A binder for the DUF3277 domain-containing protein from Pseudomonadota faces a chemically mixed surface. Aromatic side chains on the strands of the site lie among histidines, acidic residues and loops with exposed backbone. Covering a nonpolar group generally pays, but every polar group stripped of water needs a new partner, and the binder must meet both demands at once.

The target sequence is: MELTHVIVPKTSIGGVTIGENISKVQARLSGRYKTENGAHSLTIENGLITAYHDADGIISALSCNADFKGNFENRLWPGMTVADVLKHSRQQVAWSGFVQIDQISGVGLSLPEECDDFDALTDHLDLDFVFNELWVYVF

The starting binder is an antibody Fv with these heavy and light variable domains: VH: QVQLVQSGAEVKKPGSSVKVSCKASGYNVIFSIISWVRQAPGQGLEWIGGIFIFTENPNYNAKFQGRVTITVDKSTTTAYMELSSLRSEDTAVYFCARARAGSGSLYFRVWGQGTTVTVSS VL: DIQMTQSPSSLSASVGDRVTITCKASQSINNLLAWYQQKPGKAPKFLIYAASTRASGVPDRFSGSGSGTDFTLTISSLQPEDFATYFCQQYYSDTLTFGQGTKLEIK

Predicted structure:
Amino acid sequence: MELTHVIVPKTSIGGVTIGENISKVQARLSGRYKTENGAHSLTIENGLITAYHDADGIISALSCNADFKGNFENRLWPGMTVADVLKHSRQQVAWSGFVQIDQISGVGLSLPEECDDFDALTDHLDLDFVFNELWVYVF
Amino acid sequence: QVQLVQSGAEVKKPGSSVKVSCKASGYNVIFSIISWVRQAPGQGLEWIGGIFIFTENPNYNAKFQGRVTITVDKSTTTAYMELSSLRSEDTAVYFCARARAGSGSLYFRVWGQGTTVTVSS
Amino acid sequence: DIQMTQSPSSLSASVGDRVTITCKASQSINNLLAWYQQKPGKAPKFLIYAASTRASGVPDRFSGSGSGTDFTLTISSLQPEDFATYFCQQYYSDTLTFGQGTKLEIK
Repeated sequence: MELTHVIVPKTSIGGVTIGENISKVQARLSGRYKTENGAHSLTIENGLITAYHDADGIISALSCNADFKGNFENRLWPGMTVADVLKHSRQQVAWSGFVQIDQISGVGLSLPEECDDFDALTDHLDLDFVFNELWVYVF
Repeated sequence: QVQLVQSGAEVKKPGSSVKVSCKASGYNVIFSIISWVRQAPGQGLEWIGGIFIFTENPNYNAKFQGRVTITVDKSTTTAYMELSSLRSEDTAVYFCARARAGSGSLYFRVWGQGTTVTVSS
Repeated sequence: DIQMTQSPSSLSASVGDRVTITCKASQSINNLLAWYQQKPGKAPKFLIYAASTRASGVPDRFSGSGSGTDFTLTISSLQPEDFATYFCQQYYSDTLTFGQGTKLEIK
């Protein structure tokens, strides 16, 4: 089973899907990808993708780092700059520690803690600033 | 921006239990890992465990597993630590501390004020 | 568990002195180490993460270095408000551990 290059809001990163049990995810990725069980998560390829789960192993949030080659509709990807975000979106708001674009819920780029709110994305971040982490989640 | 406010001091008898609360307030607290760290008089810091508020999934130091329960009320962003079968060695200040969820991020930018628990006969 | 050993256990120094505190891990933790300052009766205060990155608002006189197993916190010119106990903490493992602390007394 190969990881895909697709990010789907509220749903998945690379084919790892919210609502799955981490034991099933780990079983189908085993032998092809390195996986490690952490306290709160299943880590795939040293944090390329991380699945956050409850005590029963049910995934409700996912993250990926800048080494992940996937994207959401060529509009959001880990490793994009502030300039990239502005080019690929009309609206940018701070929501729950993420940059949310165009009112699309359930996906976002992690804001630095020191710049975790803004009126305009460039209030505290330069155009060349890099977002190293992207999250997909469901409330 | 994030603040952690803990419940007040407790005096307990050996064999009983204590439950300490930690209310997280401020921006973006639901994606926090709230950990519990204790400090006996004149001693260092000892990590007890933590919980990711969003998934409500706790993790425990094996030393305390079986005696400690860490929970969270997601709607009020309040974490709880309950320690049972108390002994005099459990006399300490109990802190909650917040880390942001994410890879390689379990360091604590924000700490609660501490809750003194005294176990005496 | 990963043991964190600090040296020295206590230290007396004068205002203006350069102070060095070390922290040694029982195995490699890469750079996943934080430093905290704690004054009597107070909660720990966050100083440094990733071995060398200062938290916002921490004075420039505080610096951290090291990777692997050996780490150092340096205060380049000690000030009266730096009287405190200092702790290192590793976050490489899911079981978090602290050093035993270094008490810094100002002469």

Residues are numbered sequentially along each chain. All structures and changes in binding described here come from computation, and none from measurement. Each mutant is made from, and compared with, the best design so far, called the reference.

At the start, the heavy chain supplies nearly all the contacts. Heavy F31 in CDR-H1 lies against target F98, W135, Y137 and F139, while heavy F52 in CDR-H2 meets target H40, Y52 and W135. In CDR-H3, heavy R98, R100 and R109 gather around target E113.

The first mutant combines heavy F to W at position 31 with F to S at position 52, and is predicted to bind far less tightly than the reference. Heavy W31 keeps the aromatic contacts and adds a hydrogen bond to the backbone of target S96. Heavy S52, however, only grazes target H40 and loses target Y52 and W135. The salt bridge from heavy R109 to target E113 also disappears. Uncovering the aromatic patch is a plausible cause, although this pair alone cannot assign the loss.

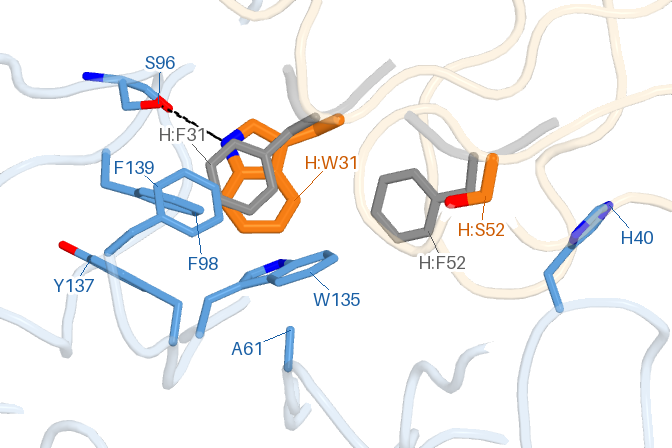
Heavy F to W at position 31 and F to S at position 52, with old side chains gray, new ones orange, and target residues including H40, S96, F98 and W135 blue. Throughout, dashed lines are the polar contacts of just the one model drawn; the text goes by what most predictions agree on, which may be fewer bonds.

For heavy F to L at position 52 with R to K at position 100, the predicted verdict is neutral. Leucine still rests against target H40 and Y52, though not W135. Lysine keeps arginine's contacts with target E113 and the L111 backbone, and trades a hydrogen bond to the target G97 backbone for one to S110. Each replacement preserves its chemical class, which may explain the tolerance. The reference is unchanged.

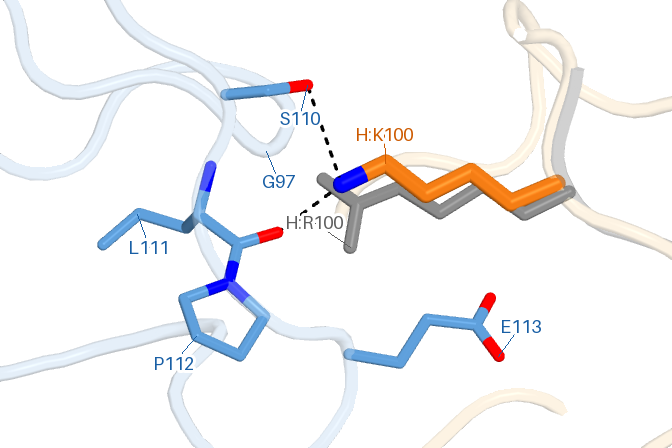
Heavy R to K at position 100, beside target G97, S110, L111 and E113.

The computed outcome of heavy N to Q at position 57 with light D to G at position 94 is a large loss. In the reference, heavy N57 hydrogen bonds with target H40 and the H53 backbone, while light D94 lies against target G38 and A39 and bonds to the A39 backbone. Glutamine moves the amide outward and glycine removes a side chain, but the mutant cannot be placed reliably on the target, so the cause remains open.

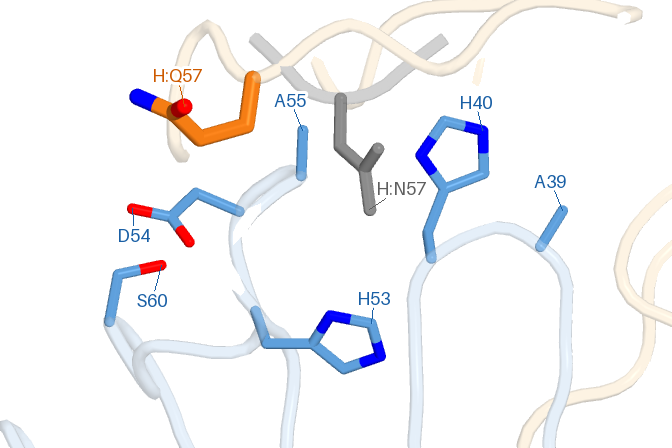
Heavy N to Q at position 57, with target H40, H53 and D54.

Relative to the reference, heavy R to N at position 100 weakens the modelled interaction. Arginine reaches the backbone of target G97 and L111 and lies along E113. Asparagine loses both hydrogen bonds and scarcely meets the glutamate, suggesting that this position needs length, positive charge or both.

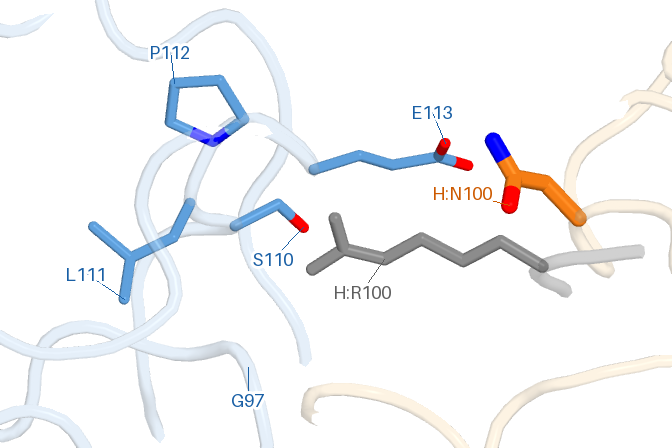
Heavy R to N at position 100, near target G97, L111 and E113.

Heavy S to Y at position 103 is expected to make the antibody bind better. The serine only brushes target Y52 and E133, whereas tyrosine lies across target T43, N46 and G47. A flat ring can approach a glycine-containing loop closely, and the extra covered surface probably accounts for the gain. This mutant becomes the reference.

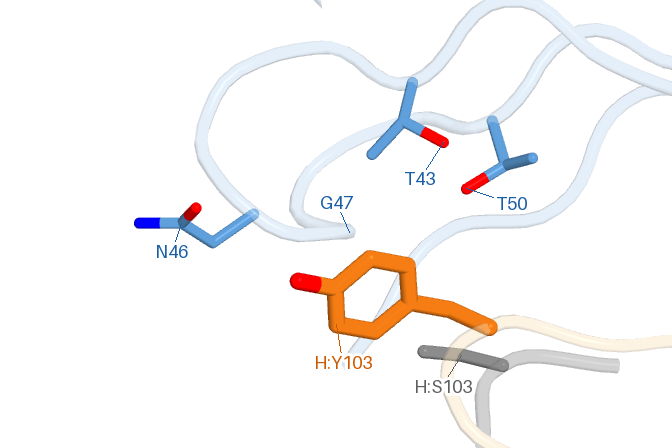
Heavy S to Y at position 103, with target T43, N46, G47 and T50.

With heavy F to V at position 52, predicted binding is about equal to that of the reference. Valine keeps target H40 but gives up target Y52 and W135, which heavy F54 now contacts. The neighboring ring appears to compensate for the smaller side chain. The replacement is not carried forward.

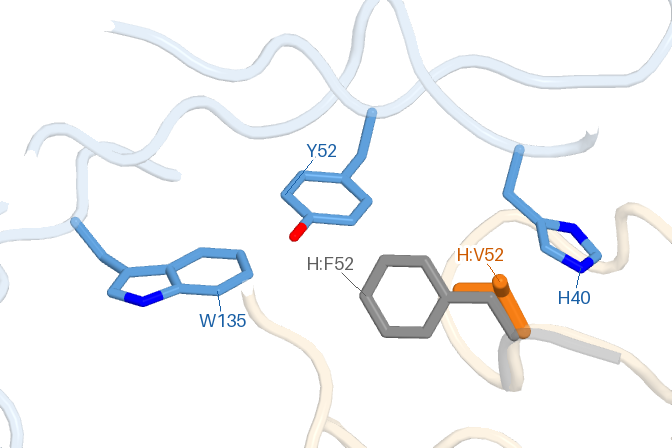
Heavy F to V at position 52, beside target H40, Y52 and W135.

The mutant with heavy F to W at position 31 and F to Y at position 54 is predicted to bind more tightly than the reference. Heavy W31 retains target F98, W135, Y137 and F139 and adds hydrogen bonds to target S96, including its backbone. Heavy Y54 retains target S60, A61 and F139 and bonds to the backbone of target S60 and V138. Both replacements add a polar group while preserving an aromatic face, which seems to suit this mixed surface. Their separate contributions are unknown, and both enter the reference.

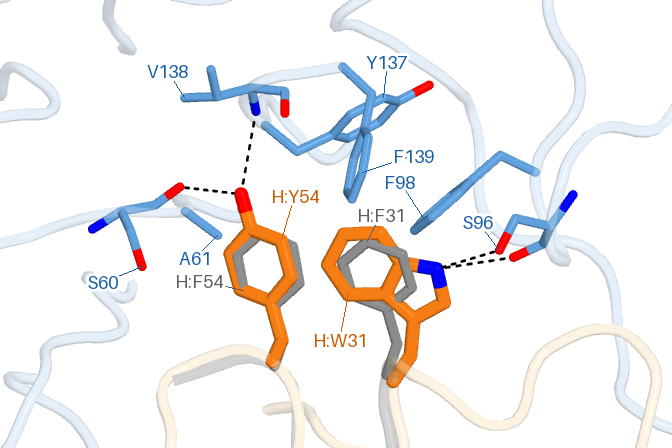
Heavy F to W at position 31 and F to Y at position 54, with target S60, S96, F98, V138 and F139.

For heavy F to H at position 52, the computed verdict is strongly unfavorable. Phenylalanine sits against target H40, Y52 and W135, but the histidine mutant yields no dependable bound structure for comparison. Since valine is tolerated, and leucine in a pair, the likely difficulty is the polarity of histidine. That reading also fits the earlier mutant containing serine here.

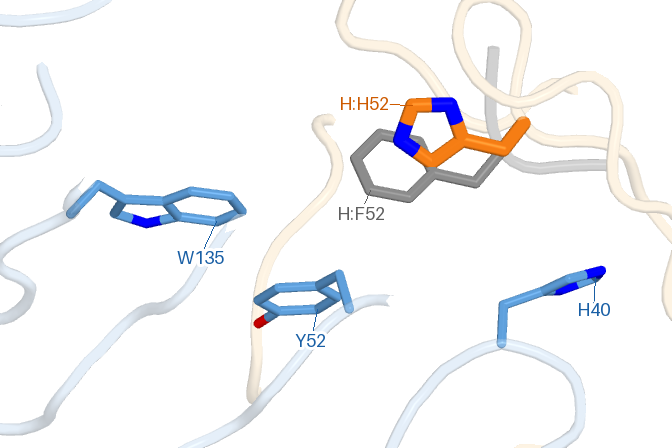
Heavy F to H at position 52, with target H40, Y52 and W135.

The predicted outcome of heavy T to A at position 55 is neither gain nor loss. Threonine touches target Y52 and H53 and hydrogen bonds to the H53 backbone, while alanine makes only glancing contact with target H53, D54 and S60. A hydrogen bond may earn little when it merely replaces one to water. The reference keeps threonine.

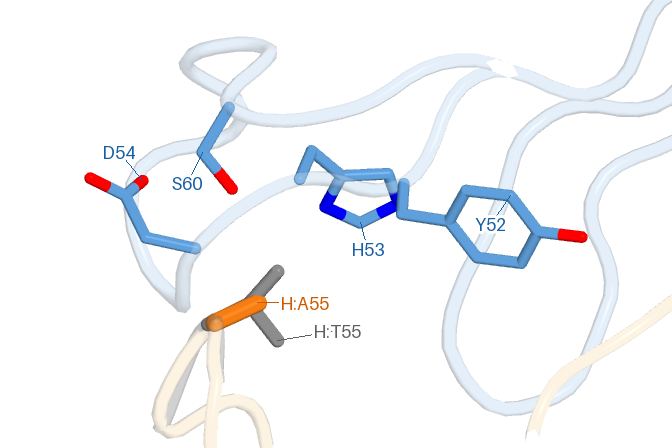
Heavy T to A at position 55, near target Y52, H53, D54 and S60.

Relative to the reference, heavy G to N at position 104 strengthens the modelled interaction. Neither residue has a lasting contact with the target, so direct contacts do not explain the result. Elsewhere, heavy Y103 gains a hydrogen bond to the target N46 backbone, heavy W31 reaches target W95, and light D94 recovers its bond to the target A39 backbone. Replacing a flexible glycine may steady CDR-H3 in a useful shape. Heavy N104 joins the reference.

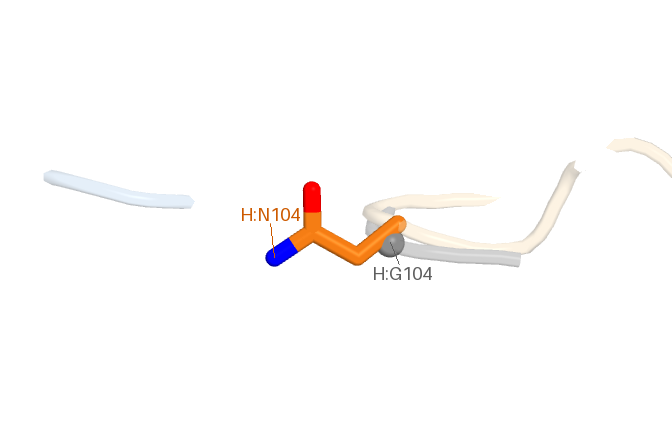
Heavy G to N at position 104, with no target residue near enough to be drawn.

Heavy R to Q at position 100 is expected to make binding worse. In this reference, arginine forms a salt bridge with target E113 and a hydrogen bond to the target G97 backbone. Glutamine makes neither, and a salt bridge gained between heavy R109 and target E113 apparently fails to compensate. As with asparagine, a neutral amide seems a poor substitute for a long cation.

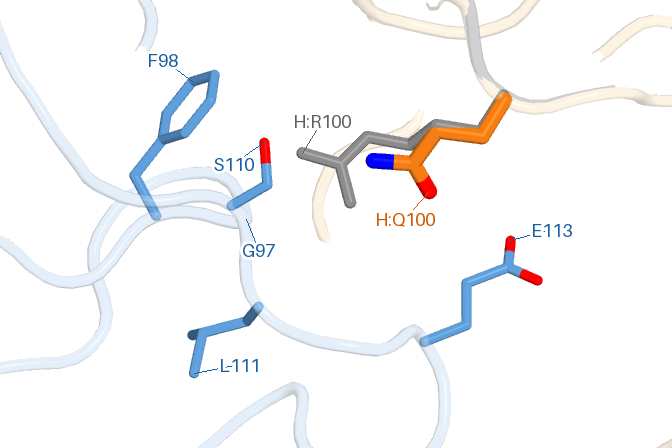
Heavy R to Q at position 100, beside target G97, L111 and E113.

With heavy Y to I at position 103, predicted binding falls below that of the reference. Isoleucine leaves target T43, N46 and G47 and instead rests on target E133, hydrogen bonding to it through its own backbone. Heavy R100 also loses its salt bridge to target E113, while heavy R109 gains one. Nonpolar bulk alone appears insufficient at position 103, where tyrosine offers reach, a flat face and a hydroxyl.

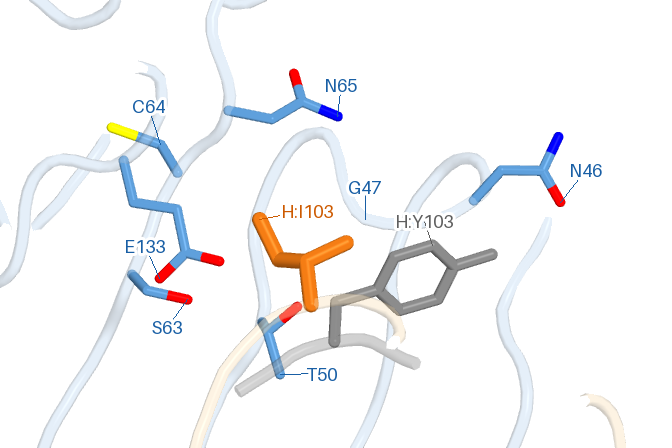
Heavy Y to I at position 103, with target N46, G47, T50 and E133.

The mutant pairing heavy Y to K at position 27 with R to Y at position 100 is predicted to bind less tightly. Heavy Y27 lies along target A94 through G97 and D116, bonding to the backbone of target W95, S96 and D116. Lysine exchanges this network for a salt bridge with target D117. Heavy Y100 still touches target E113 but lacks arginine's salt bridge and its bond to target G97. Either replacement could be responsible.

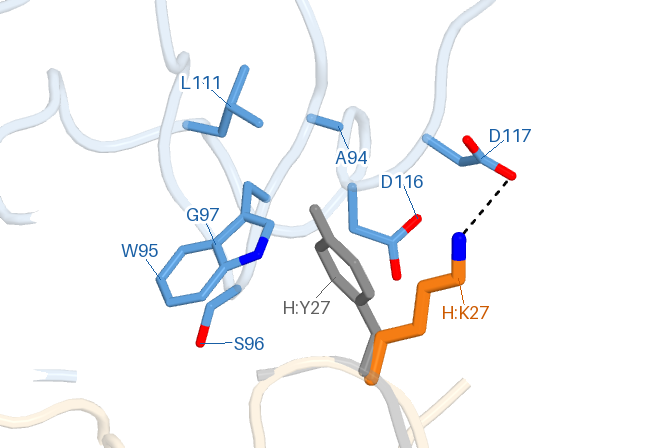
Heavy Y to K at position 27, near target W95, S96, D116 and D117.

For heavy R to K at position 100 with Y to S at position 103, the computed verdict is unfavorable. Lysine contacts target E113 without a salt bridge and bonds to the backbone of target L111 instead of G97. Serine gives up target T43, N46 and G47, leaving only a bond from its backbone to target E133. Loss of the tyrosine probably matters, because it outperforms serine as a single replacement, but lysine may contribute too.

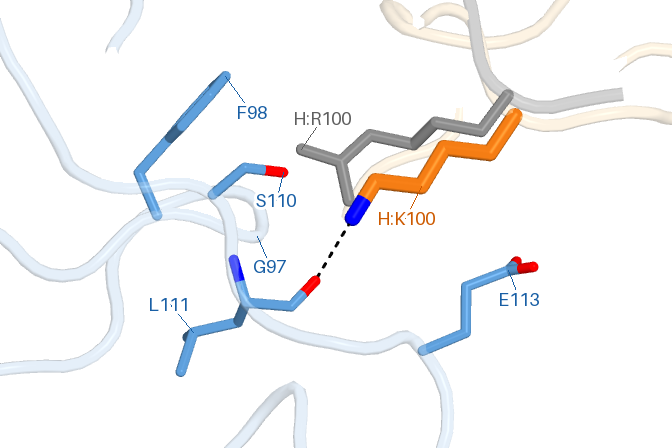
Heavy R to K at position 100, with target G97, F98, L111 and E113.

The predicted outcome of heavy I to Q at position 30 is essentially no change. Isoleucine hardly reaches target S96, whereas glutamine hydrogen bonds to it and touches target F139. The cost of ordering and desolvating a flexible amide may cancel these additions. The reference keeps isoleucine.

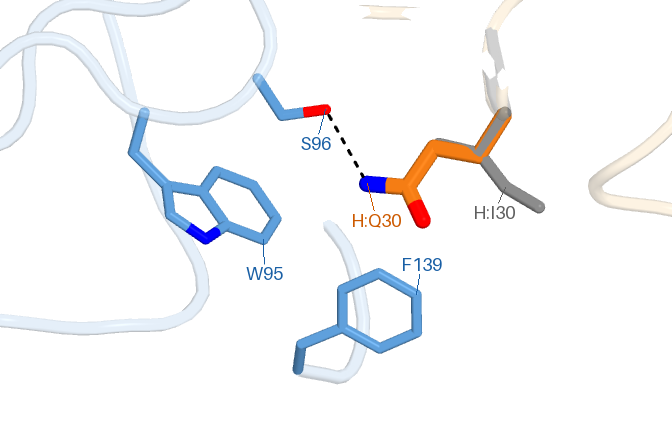
Heavy I to Q at position 30, beside target W95, S96 and F139.

Relative to the reference, heavy Y to I at position 54 with N to D at position 57 weakens the modelled interaction. Isoleucine touches target F139 but loses target S60 and A61, including the bond to the S60 backbone. Aspartate adds a bond to target H40 and exchanges the target H53 backbone for that of A55, but it also places a negative charge against target D54. Lost packing and charge repulsion are both plausible, and the pair does not separate them.

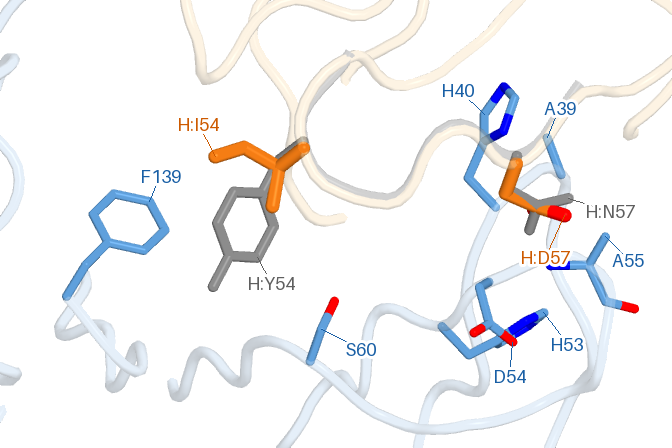
Heavy Y to I at position 54 and N to D at position 57, with target H40, H53, D54, S60 and F139.

The best design overall carries four heavy replacements: F to W at position 31, F to Y at position 54, S to Y at position 103 and G to N at position 104. It is predicted to bind far better than the start, and its interface is modelled with confidence.

Its sequence is: VH: QVQLVQSGAEVKKPGSSVKVSCKASGYNVIWSIISWVRQAPGQGLEWIGGIFIYTENPNYNAKFQGRVTITVDKSTTTAYMELSSLRSEDTAVYFCARARAGYNSLYFRVWGQGTTVTVSS VL: DIQMTQSPSSLSASVGDRVTITCKASQSINNLLAWYQQKPGKAPKFLIYAASTRASGVPDRFSGSGSGTDFTLTISSLQPEDFATYFCQQYYSDTLTFGQGTKLEIK

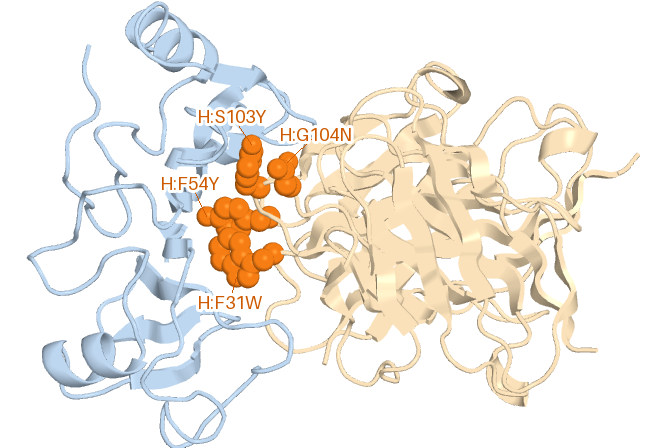
The whole final complex, with the target pale blue, the binder pale orange and the side chains that differ from the start as orange spheres.

Against this target, the predictions favor aromatic side chains that can also hydrogen bond. Heavy W31 covers the target's aromatic cluster and engages S96, heavy Y54 meets target S60, and heavy Y103 covers the target N46 and G47 loop. Heavy Y27 plays a similar part along target A94 through G97, although it, like heavy W31 and Y54, is assessed only in pairs. The predictions also favor a nonpolar residue at heavy position 52, a long cation at heavy position 100 facing target E113, with arginine best supported, and asparagine over glycine at heavy position 104. Heavy positions 30 and 55 tolerate the replacements tried. The changes to avoid, on these predictions, are polar residues at heavy position 52, neutral ones at heavy position 100, loss of the ring at heavy position 103, and disturbing heavy N57 together with either heavy Y54 or light D94.